Scientist: A methionine on a strand, flanked by other hydrophobic residues and near a basic loop, marks this site on a bacterial OmpR/PhoB-type domain-containing protein. The binder is a nanobody, numbered sequentially rather than by an antibody scheme.

The target is MSMKDMDYQLHGFMIGKEIHFDIDNGRIYRLPASGTERSFIFGSIFFNGTMLQLFIYLLLHARHKKVTKDELLKNVWEENNLIPSTQRLWQVLNNLNKKLHLLGLPGDFILNMKGSGYIINYVDVTPIYYRISDLSLTSGREKE

The starting nanobody is EVQLVESGGGLVQAGGSLRLSCVASGITLSGNILAWYRQPPGNERDWVATILDDYTYYADSVKGRFTVSRDNAKNTLYLQMNSLEPEDTATYYCWDQSNDIWGQGTLVTVSS

A model of the two together, with the target as the first chain:
Amino acid sequence: MSMKDMDYQLHGFMIGKEIHFDIDNGRIYRLPASGTERSFIFGSIFFNGTMLQLFIYLLLHARHKKVTKDELLKNVWEENNLIPSTQRLWQVLNNLNKKLHLLGLPGDFILNMKGSGYIINYVDVTPIYYRISDLSLTSGREKE
Amino acid sequence: EVQLVESGGGLVQAGGSLRLSCVASGITLSGNILAWYRQPPGNERDWVATILDDYTYYADSVKGRFTVSRDNAKNTLYLQMNSLEPEDTATYYCWDQSNDIWGQGTLVTVSS
Repeated sequence: MSMKDMDYQLHGFMIGKEIHFDIDNGRIYRLPASGTERSFIFGSIFFNGTMLQLFIYLLLHARHKKVTKDELLKNVWEENNLIPSTQRLWQVLNNLNKKLHLLGLPGDFILNMKGSGYIINYVDVTPIYYRISDLSLTSGREKE
Repeated sequence: EVQLVESGGGLVQAGGSLRLSCVASGITLSGNILAWYRQPPGNERDWVATILDDYTYYADSVKGRFTVSRDNAKNTLYLQMNSLEPEDTATYYCWDQSNDIWGQGTLVTVSS
């Protein structure tokens, strides 16, 4: 879901109340809880390359509609000048699911609807945006 | 104006059966990703089943015992629950994931 021409940039996602996916740094982590419980299961888990792009695509496009295998191969592999392969998609998804499990997310967070596609099978996923004018004032990000 | 209303919950003995209904008004369910979730007392919501068109998907804990279905003419989503166990005790919610709309829930209590 994109903002209108208000010059917003997607920064990441909150997953539930406690997990932050930081796209700029390619990392996901559980936020620390204050006081009475240990919220750190692990430190930051890093995504790279194709896994990062796959996860971004699923979080953007598969929360309210299915995303097909062919759509993933096109948008994550072909559009990035990579050779698409069903076997490679399954390997990357399997490894992505393992990382999500380490954070305590359920094994069906990304649901494989065999014969139909994939959905994010989790109710509490919220995109995080920064207004680009605020970024210019505080951090000076490159356009590219 | 747009709403989903669940019904069919109640008290049932272990081994028994119930059929839950979720009737939509103000929206059409046909073509949408539809799901059942349940929230056991004191716990988080757990996925139960999803239907899209004629394809159905189930959590491992209910596979073989529960069946999700849809009647487009009645704009109604169903959950047939067989061989109920005390662990199935929960408030059951229907969810139109395509429109992100929830019902208010129906309580199912399974006694041993």

Colleague: Every structure and binding outcome here is computed, and none is measured. The methionine is the target's M113, and the loop includes its R63, H64, K65 and K66.

Scientist: The first mutation is Y57A, in the binder's CDR2. The tyrosine rests on target M113 and hydrogen-bonds to the K114 backbone. Is this candidate stronger or weaker than the start?

Colleague: Far weaker, by prediction, with no reliable placement on the target. In this design, the tyrosine's contacts probably help anchor CDR2.

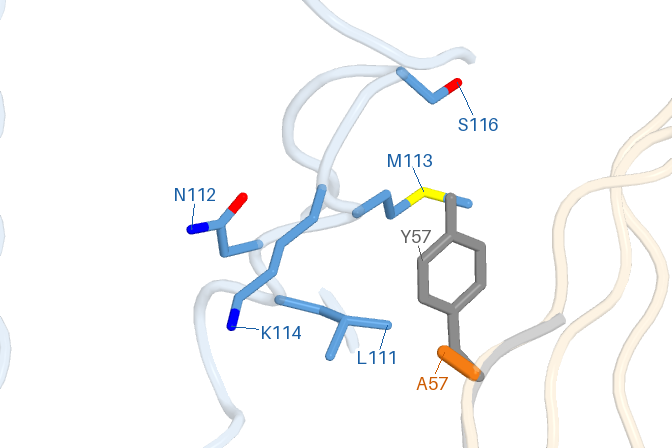
Y57A overlaid on the earlier pose near M113 and K114, with the old side chain gray, the new one orange and target residues blue. The close-ups each come from a single predicted structure, whose polar contacts are dashed; the description keeps to bonds found in a majority of the models.

Scientist: Take I33N + S98G. In CDR1, I33 lies against target K65 and I119, while S98 in CDR3 grazes target H64. Is this a better binder?

Colleague: No, it is predicted to be much poorer, and its pose is uncertain. A polar amide may suit I119 badly, but the glycine could also contribute.

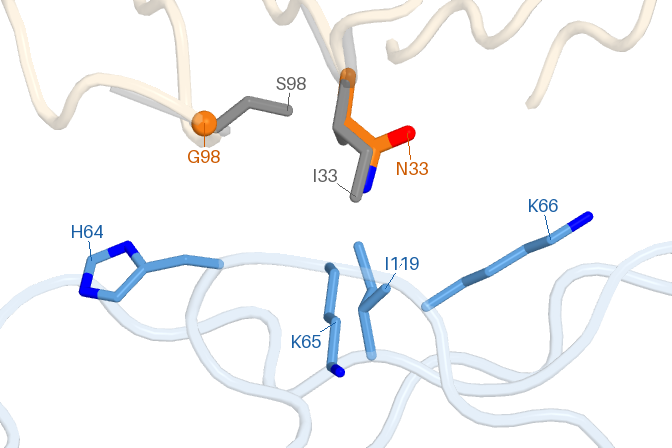
I33N + S98G overlaid on the earlier pose, beside target H64, K65 and I119.

Scientist: Does Y57L, replacing the tyrosine at target M113 and K114, improve binding?

Colleague: No, the prediction is a regression, without a dependable pose. Leucine is hydrophobic, but presumably cannot replace the ring and its hydrogen bond in this setting.

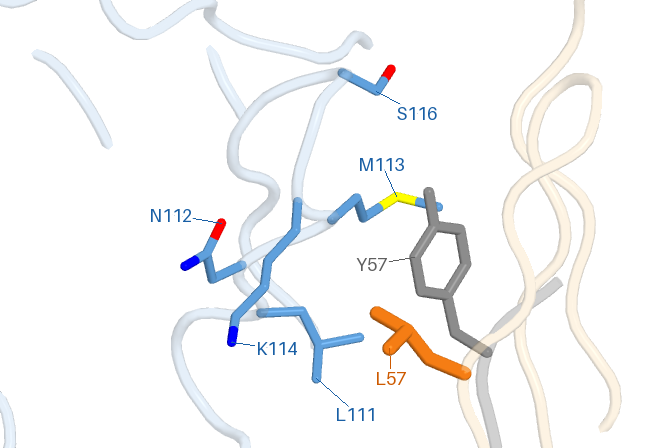
Y57L with target L111, M113 and K114.

Scientist: T50R changes a CDR2 threonine that only brushes target M113. Stronger or weaker?

Colleague: Weaker, as modelled. No clear binding position emerges, perhaps because a long, charged arginine is hard to accommodate against hydrophobic strand residues.

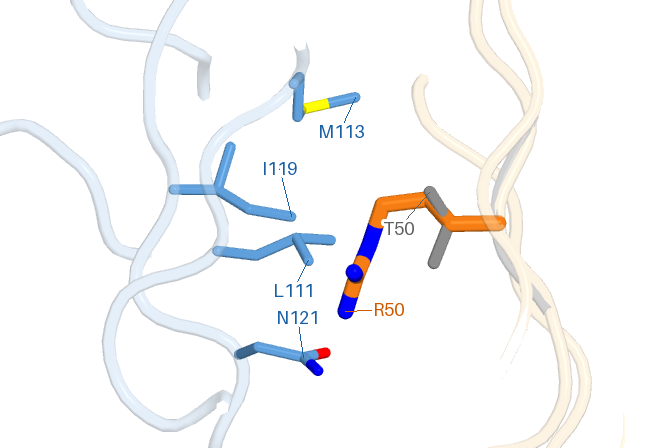
T50R superimposed on the earlier pose, near target L111, M113 and I119.

Scientist: In L52R + S98G, the CDR2 leucine touches target K66 and M113, and the serine skims H64. Does the pair make a better binder?

Colleague: No, a far poorer one is expected, with its placement unresolved. Arginine could repel K66, though its effect cannot be separated from the glycine's.

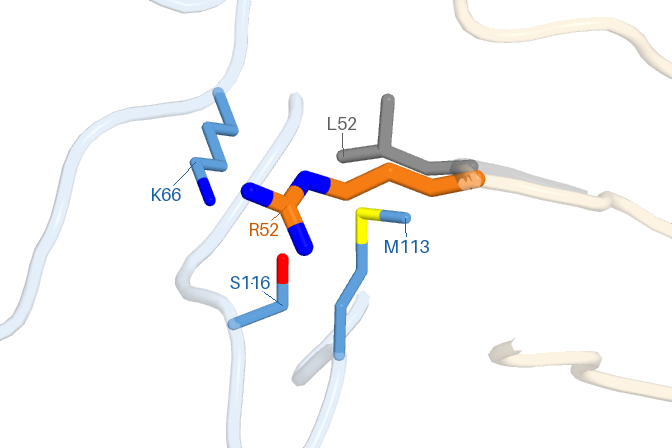
L52R superimposed on the earlier pose, with target K66, M113 and S116.

Scientist: D100 in CDR3 sits against target H64. Is D100S an improvement?

Colleague: Predicted binding is neither better nor worse, so the start remains the working design. Serine hydrogen-bonds to H64, and the even trade suggests that the negative charge is dispensable.

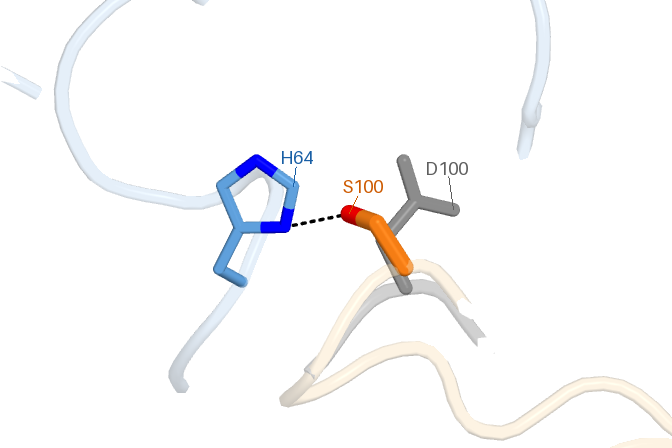
D100S beside target H64.

Scientist: Next is Y55S + W95F. Y55 in CDR2 has no consistent target contact, and W95 in CDR3 leans on target V123. Stronger or weaker?

Colleague: Far stronger in the prediction, and this becomes the working design. F95 keeps the V123 contact, S55 has no steady partner, and binder Y57 loses its hydrogen bond to target K114. These contacts don't explain the gain, and neither mutation can take the credit alone.

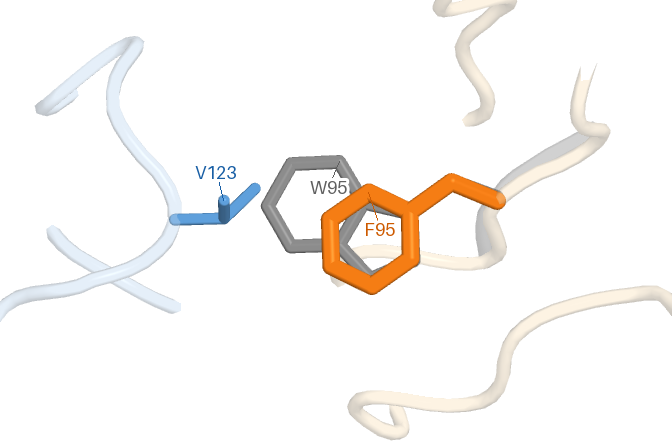
W95F beside target V123.

Scientist: Binder Y57 now rests on target L111 and M113, with I33 still against K65 and I119. Is I33F + Y57F a better binder than the working design?

Colleague: No, it is computed to be much poorer and has no trustworthy pose. A ring at 33 may crowd the interface, although losing the tyrosine hydroxyl could matter too.

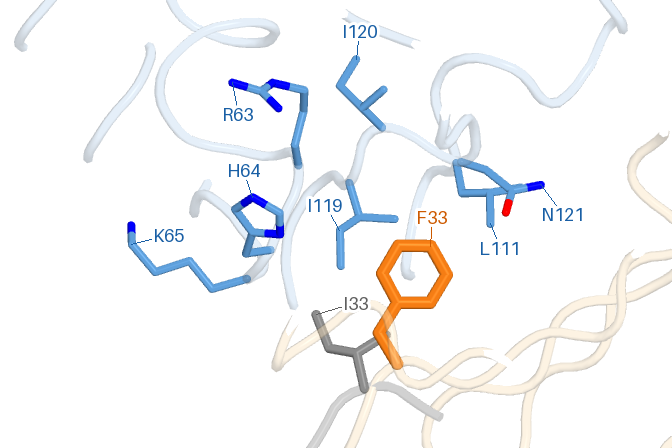
I33F among target H64, K65 and I119.

Scientist: Does I33E alone, at that contact with target K65 and I119, improve binding?

Colleague: No, a large regression is predicted, and the pose is unsettled. Glutamate might seem a partner for lysine, but isoleucine probably uses the hydrocarbon stem of K65, together with I119, as a nonpolar surface.

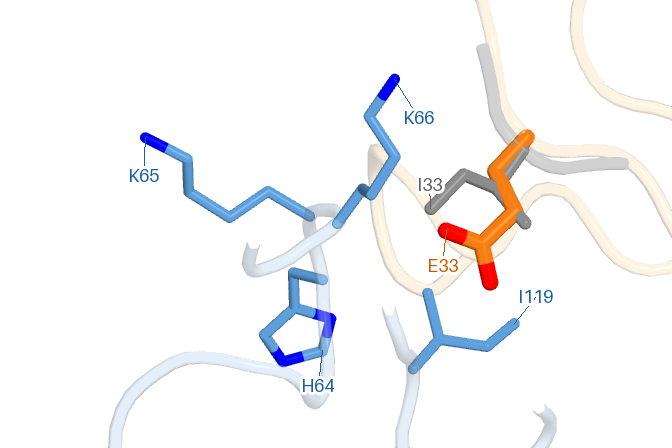
I33E laid over the earlier pose, near target K65, K66 and I119.

Scientist: And I33D, a shorter acid replacing the same isoleucine: stronger or weaker?

Colleague: Far weaker by prediction, again without a reliable placement. Stripping water from a carboxylate beside target I119 likely costs more than nearby lysines repay.

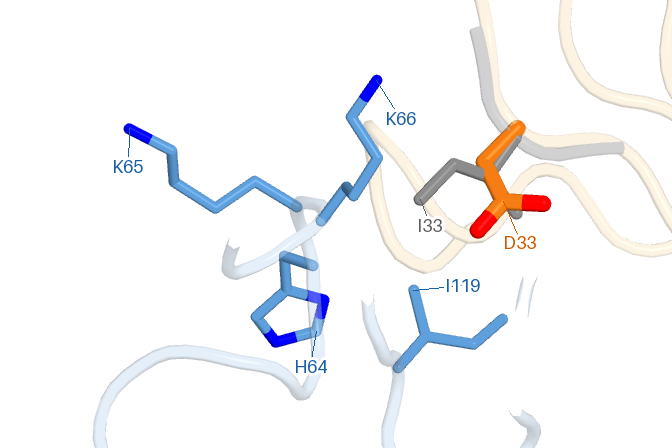
I33D laid over the earlier pose, near target K65, K66 and I119.

Scientist: D100P puts proline where the binder's aspartate meets target H64. Is that a better binder?

Colleague: Yes, it is predicted to be better, and it joins the working design. Proline also lies against H64. Its ring may fit the histidine well or stiffen CDR3 in a useful shape.

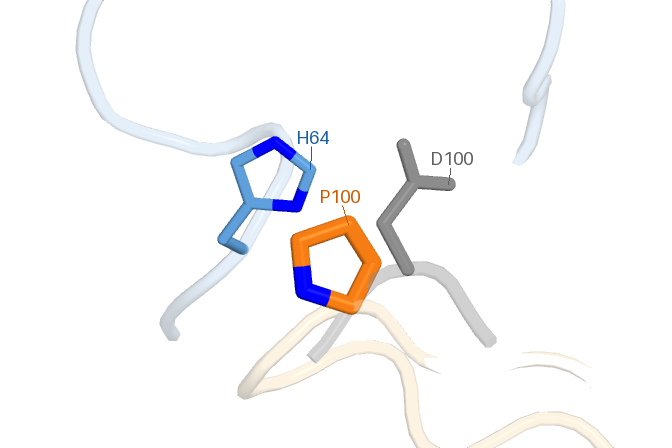
D100P beside target H64.

Scientist: Q97 in CDR3 hydrogen-bonds to the backbones of target R63 and I120, and its own backbone bonds to H64. Is Q97Y an improvement?

Colleague: No, modelled binding drops sharply. Tyrosine keeps the H64 bond, hydrogen-bonds to target N121 and the Y122 backbone, and touches N121 and V123. Binder T50 also gains a bond to N121. Apparently none of this replaces glutamine's bridge between two stretches of target backbone.

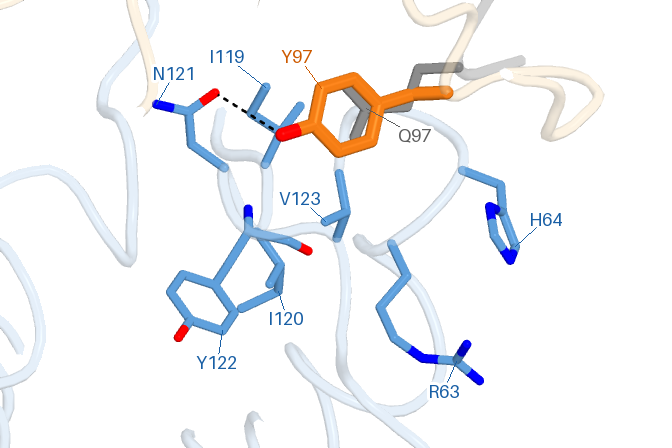
Q97Y with target R63, H64, I120, N121, Y122 and V123.

Scientist: P100R replaces the proline lying on target H64. Stronger or weaker?

Colleague: Much weaker, as predicted. Arginine still touches H64 but comes close to target R63, and binder Q97 loses its backbone bond to H64. Repulsion between the arginines plausibly disturbs the loop.

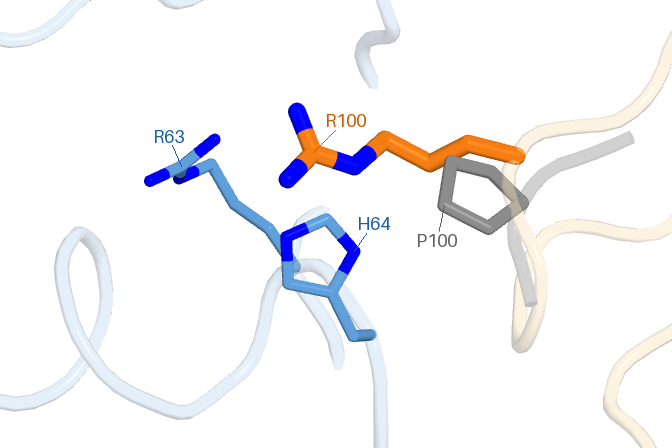
P100R with target R63 and H64.

Scientist: I33V + Y57F trims the side chain on target K65 and I119, and the one on L111 and M113. Does this candidate bind better?

Colleague: No, it is expected to bind far more poorly, with no well-defined pose. Valine may underfill the space, but Y57F is shared with the earlier phenylalanine pair and could be responsible.

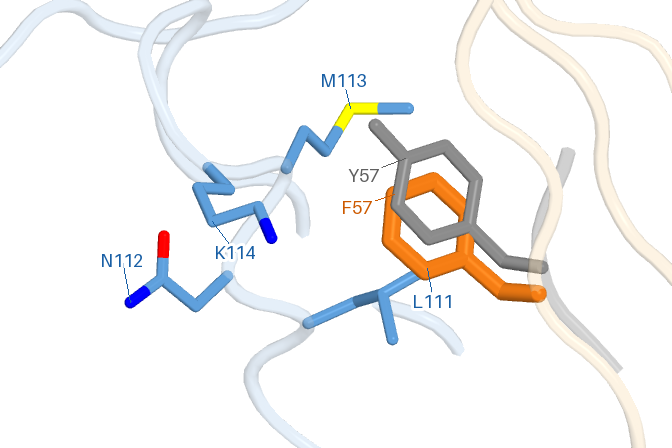
Y57F near target L111, M113 and K114.

Scientist: Now Y57A is applied to the current working design, removing the ring from target L111 and M113. Is it an improvement?

Colleague: Yes, a predicted improvement, and it is carried forward. Alanine still touches both residues. Binder T50 now settles against target M113, L52 reaches target S116, and D53 forms a salt bridge with target K66. The same mutation fares very badly in the starting design. With Y55S, W95F and D100P present and the tyrosine's hydrogen bond already gone, a small residue may let CDR2 sit closer.

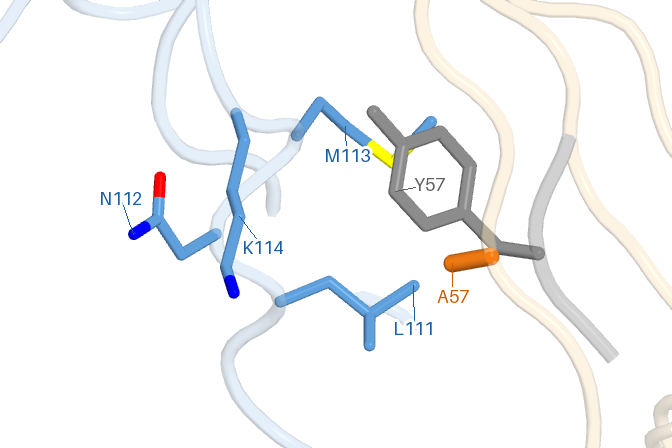
Y57A near target L111, M113 and K114.

Scientist: Consider I33M + D53T. I33 contacts target H64, K65 and I119. D53 has its salt bridge, and also touches and hydrogen-bonds to target S116. Stronger or weaker?

Colleague: Weaker, in the prediction. Methionine keeps the isoleucine's partners, but threonine merely grazes S116, and binder L52 loses its S116 contact. Losing the aspartate's bonds is the likelier cause, though neither mutation is tried alone.

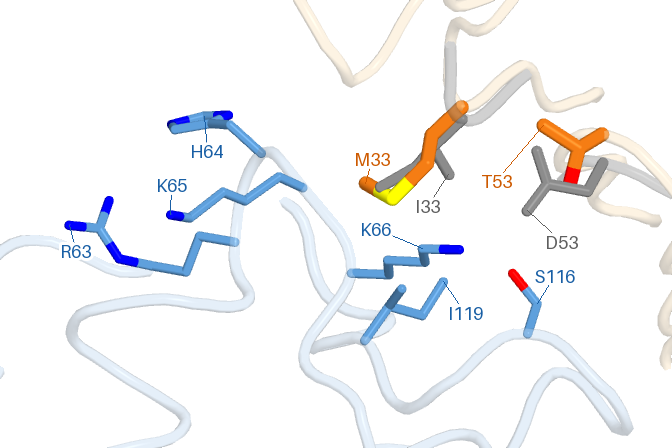
I33M + D53T with target H64, K65, K66, S116 and I119.

Scientist: T50F + A57Y enlarges two binder residues that touch target M113, with A57 also on L111. Is this a better binder?

Colleague: No, it is computed to be far poorer and cannot be placed with confidence. Two rings probably overcrowd the close fit around M113.

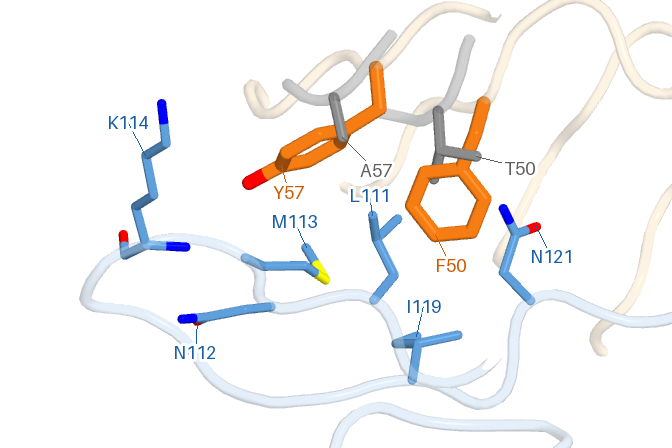
T50F + A57Y with target L111, M113 and I119.

Scientist: T56 in CDR2 makes only glancing contact with target M113. Does T56D improve binding?

Colleague: No, predicted binding is about level, so threonine stays. Aspartate's contact is just as marginal, suggesting that this side chain contributes little.

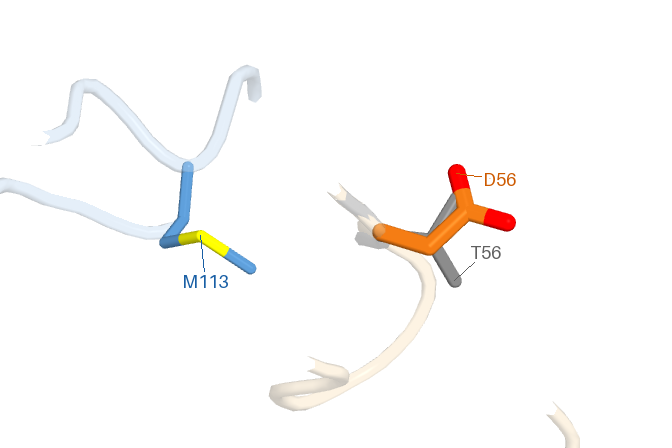
T56D beside target M113.

Scientist: Which design is best overall?

Colleague: The one carrying Y55S + Y57A + W95F + D100P. It is predicted to bind far better than the start, with a confidently modelled interface.

Its sequence is EVQLVESGGGLVQAGGSLRLSCVASGITLSGNILAWYRQPPGNERDWVATILDDSTAYADSVKGRFTVSRDNAKNTLYLQMNSLEPEDTATYYCFDQSNPIWGQGTLVTVSS

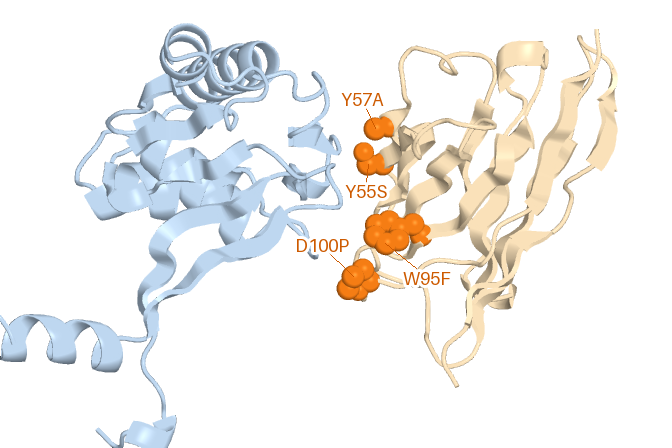
The final complex, with the target pale blue, the binder pale orange and side chains that differ from the start as orange spheres.

Scientist: What does this target want from a binder?

Colleague: The predictions favor a compact CDR2 around target M113: T50, L52, S55 and A57, with S55 ending up hydrogen-bonded to the target's K114 backbone. Alanine at 57 helps only in the later design, so its neighbors need to be considered with it. An acid at binder 53 appears to suit target K66 and S116.

They also favor isoleucine at binder 33 against target K65 and I119, glutamine at 97 to bridge the target's R63 and I120 backbones, and proline at 100 on target H64. The binder's aromatic Y37, F95 and W102 gather around target V123, while its W47 covers target D108, L111 and N121.

On the binder, they argue against acids at 33, arginine at 50 or 100, tyrosine at 97, and paired rings at 50 and 57. A nearby lysine alone is no reason to add an acid, and new contacts need not repay the loss of well-placed hydrogen bonds.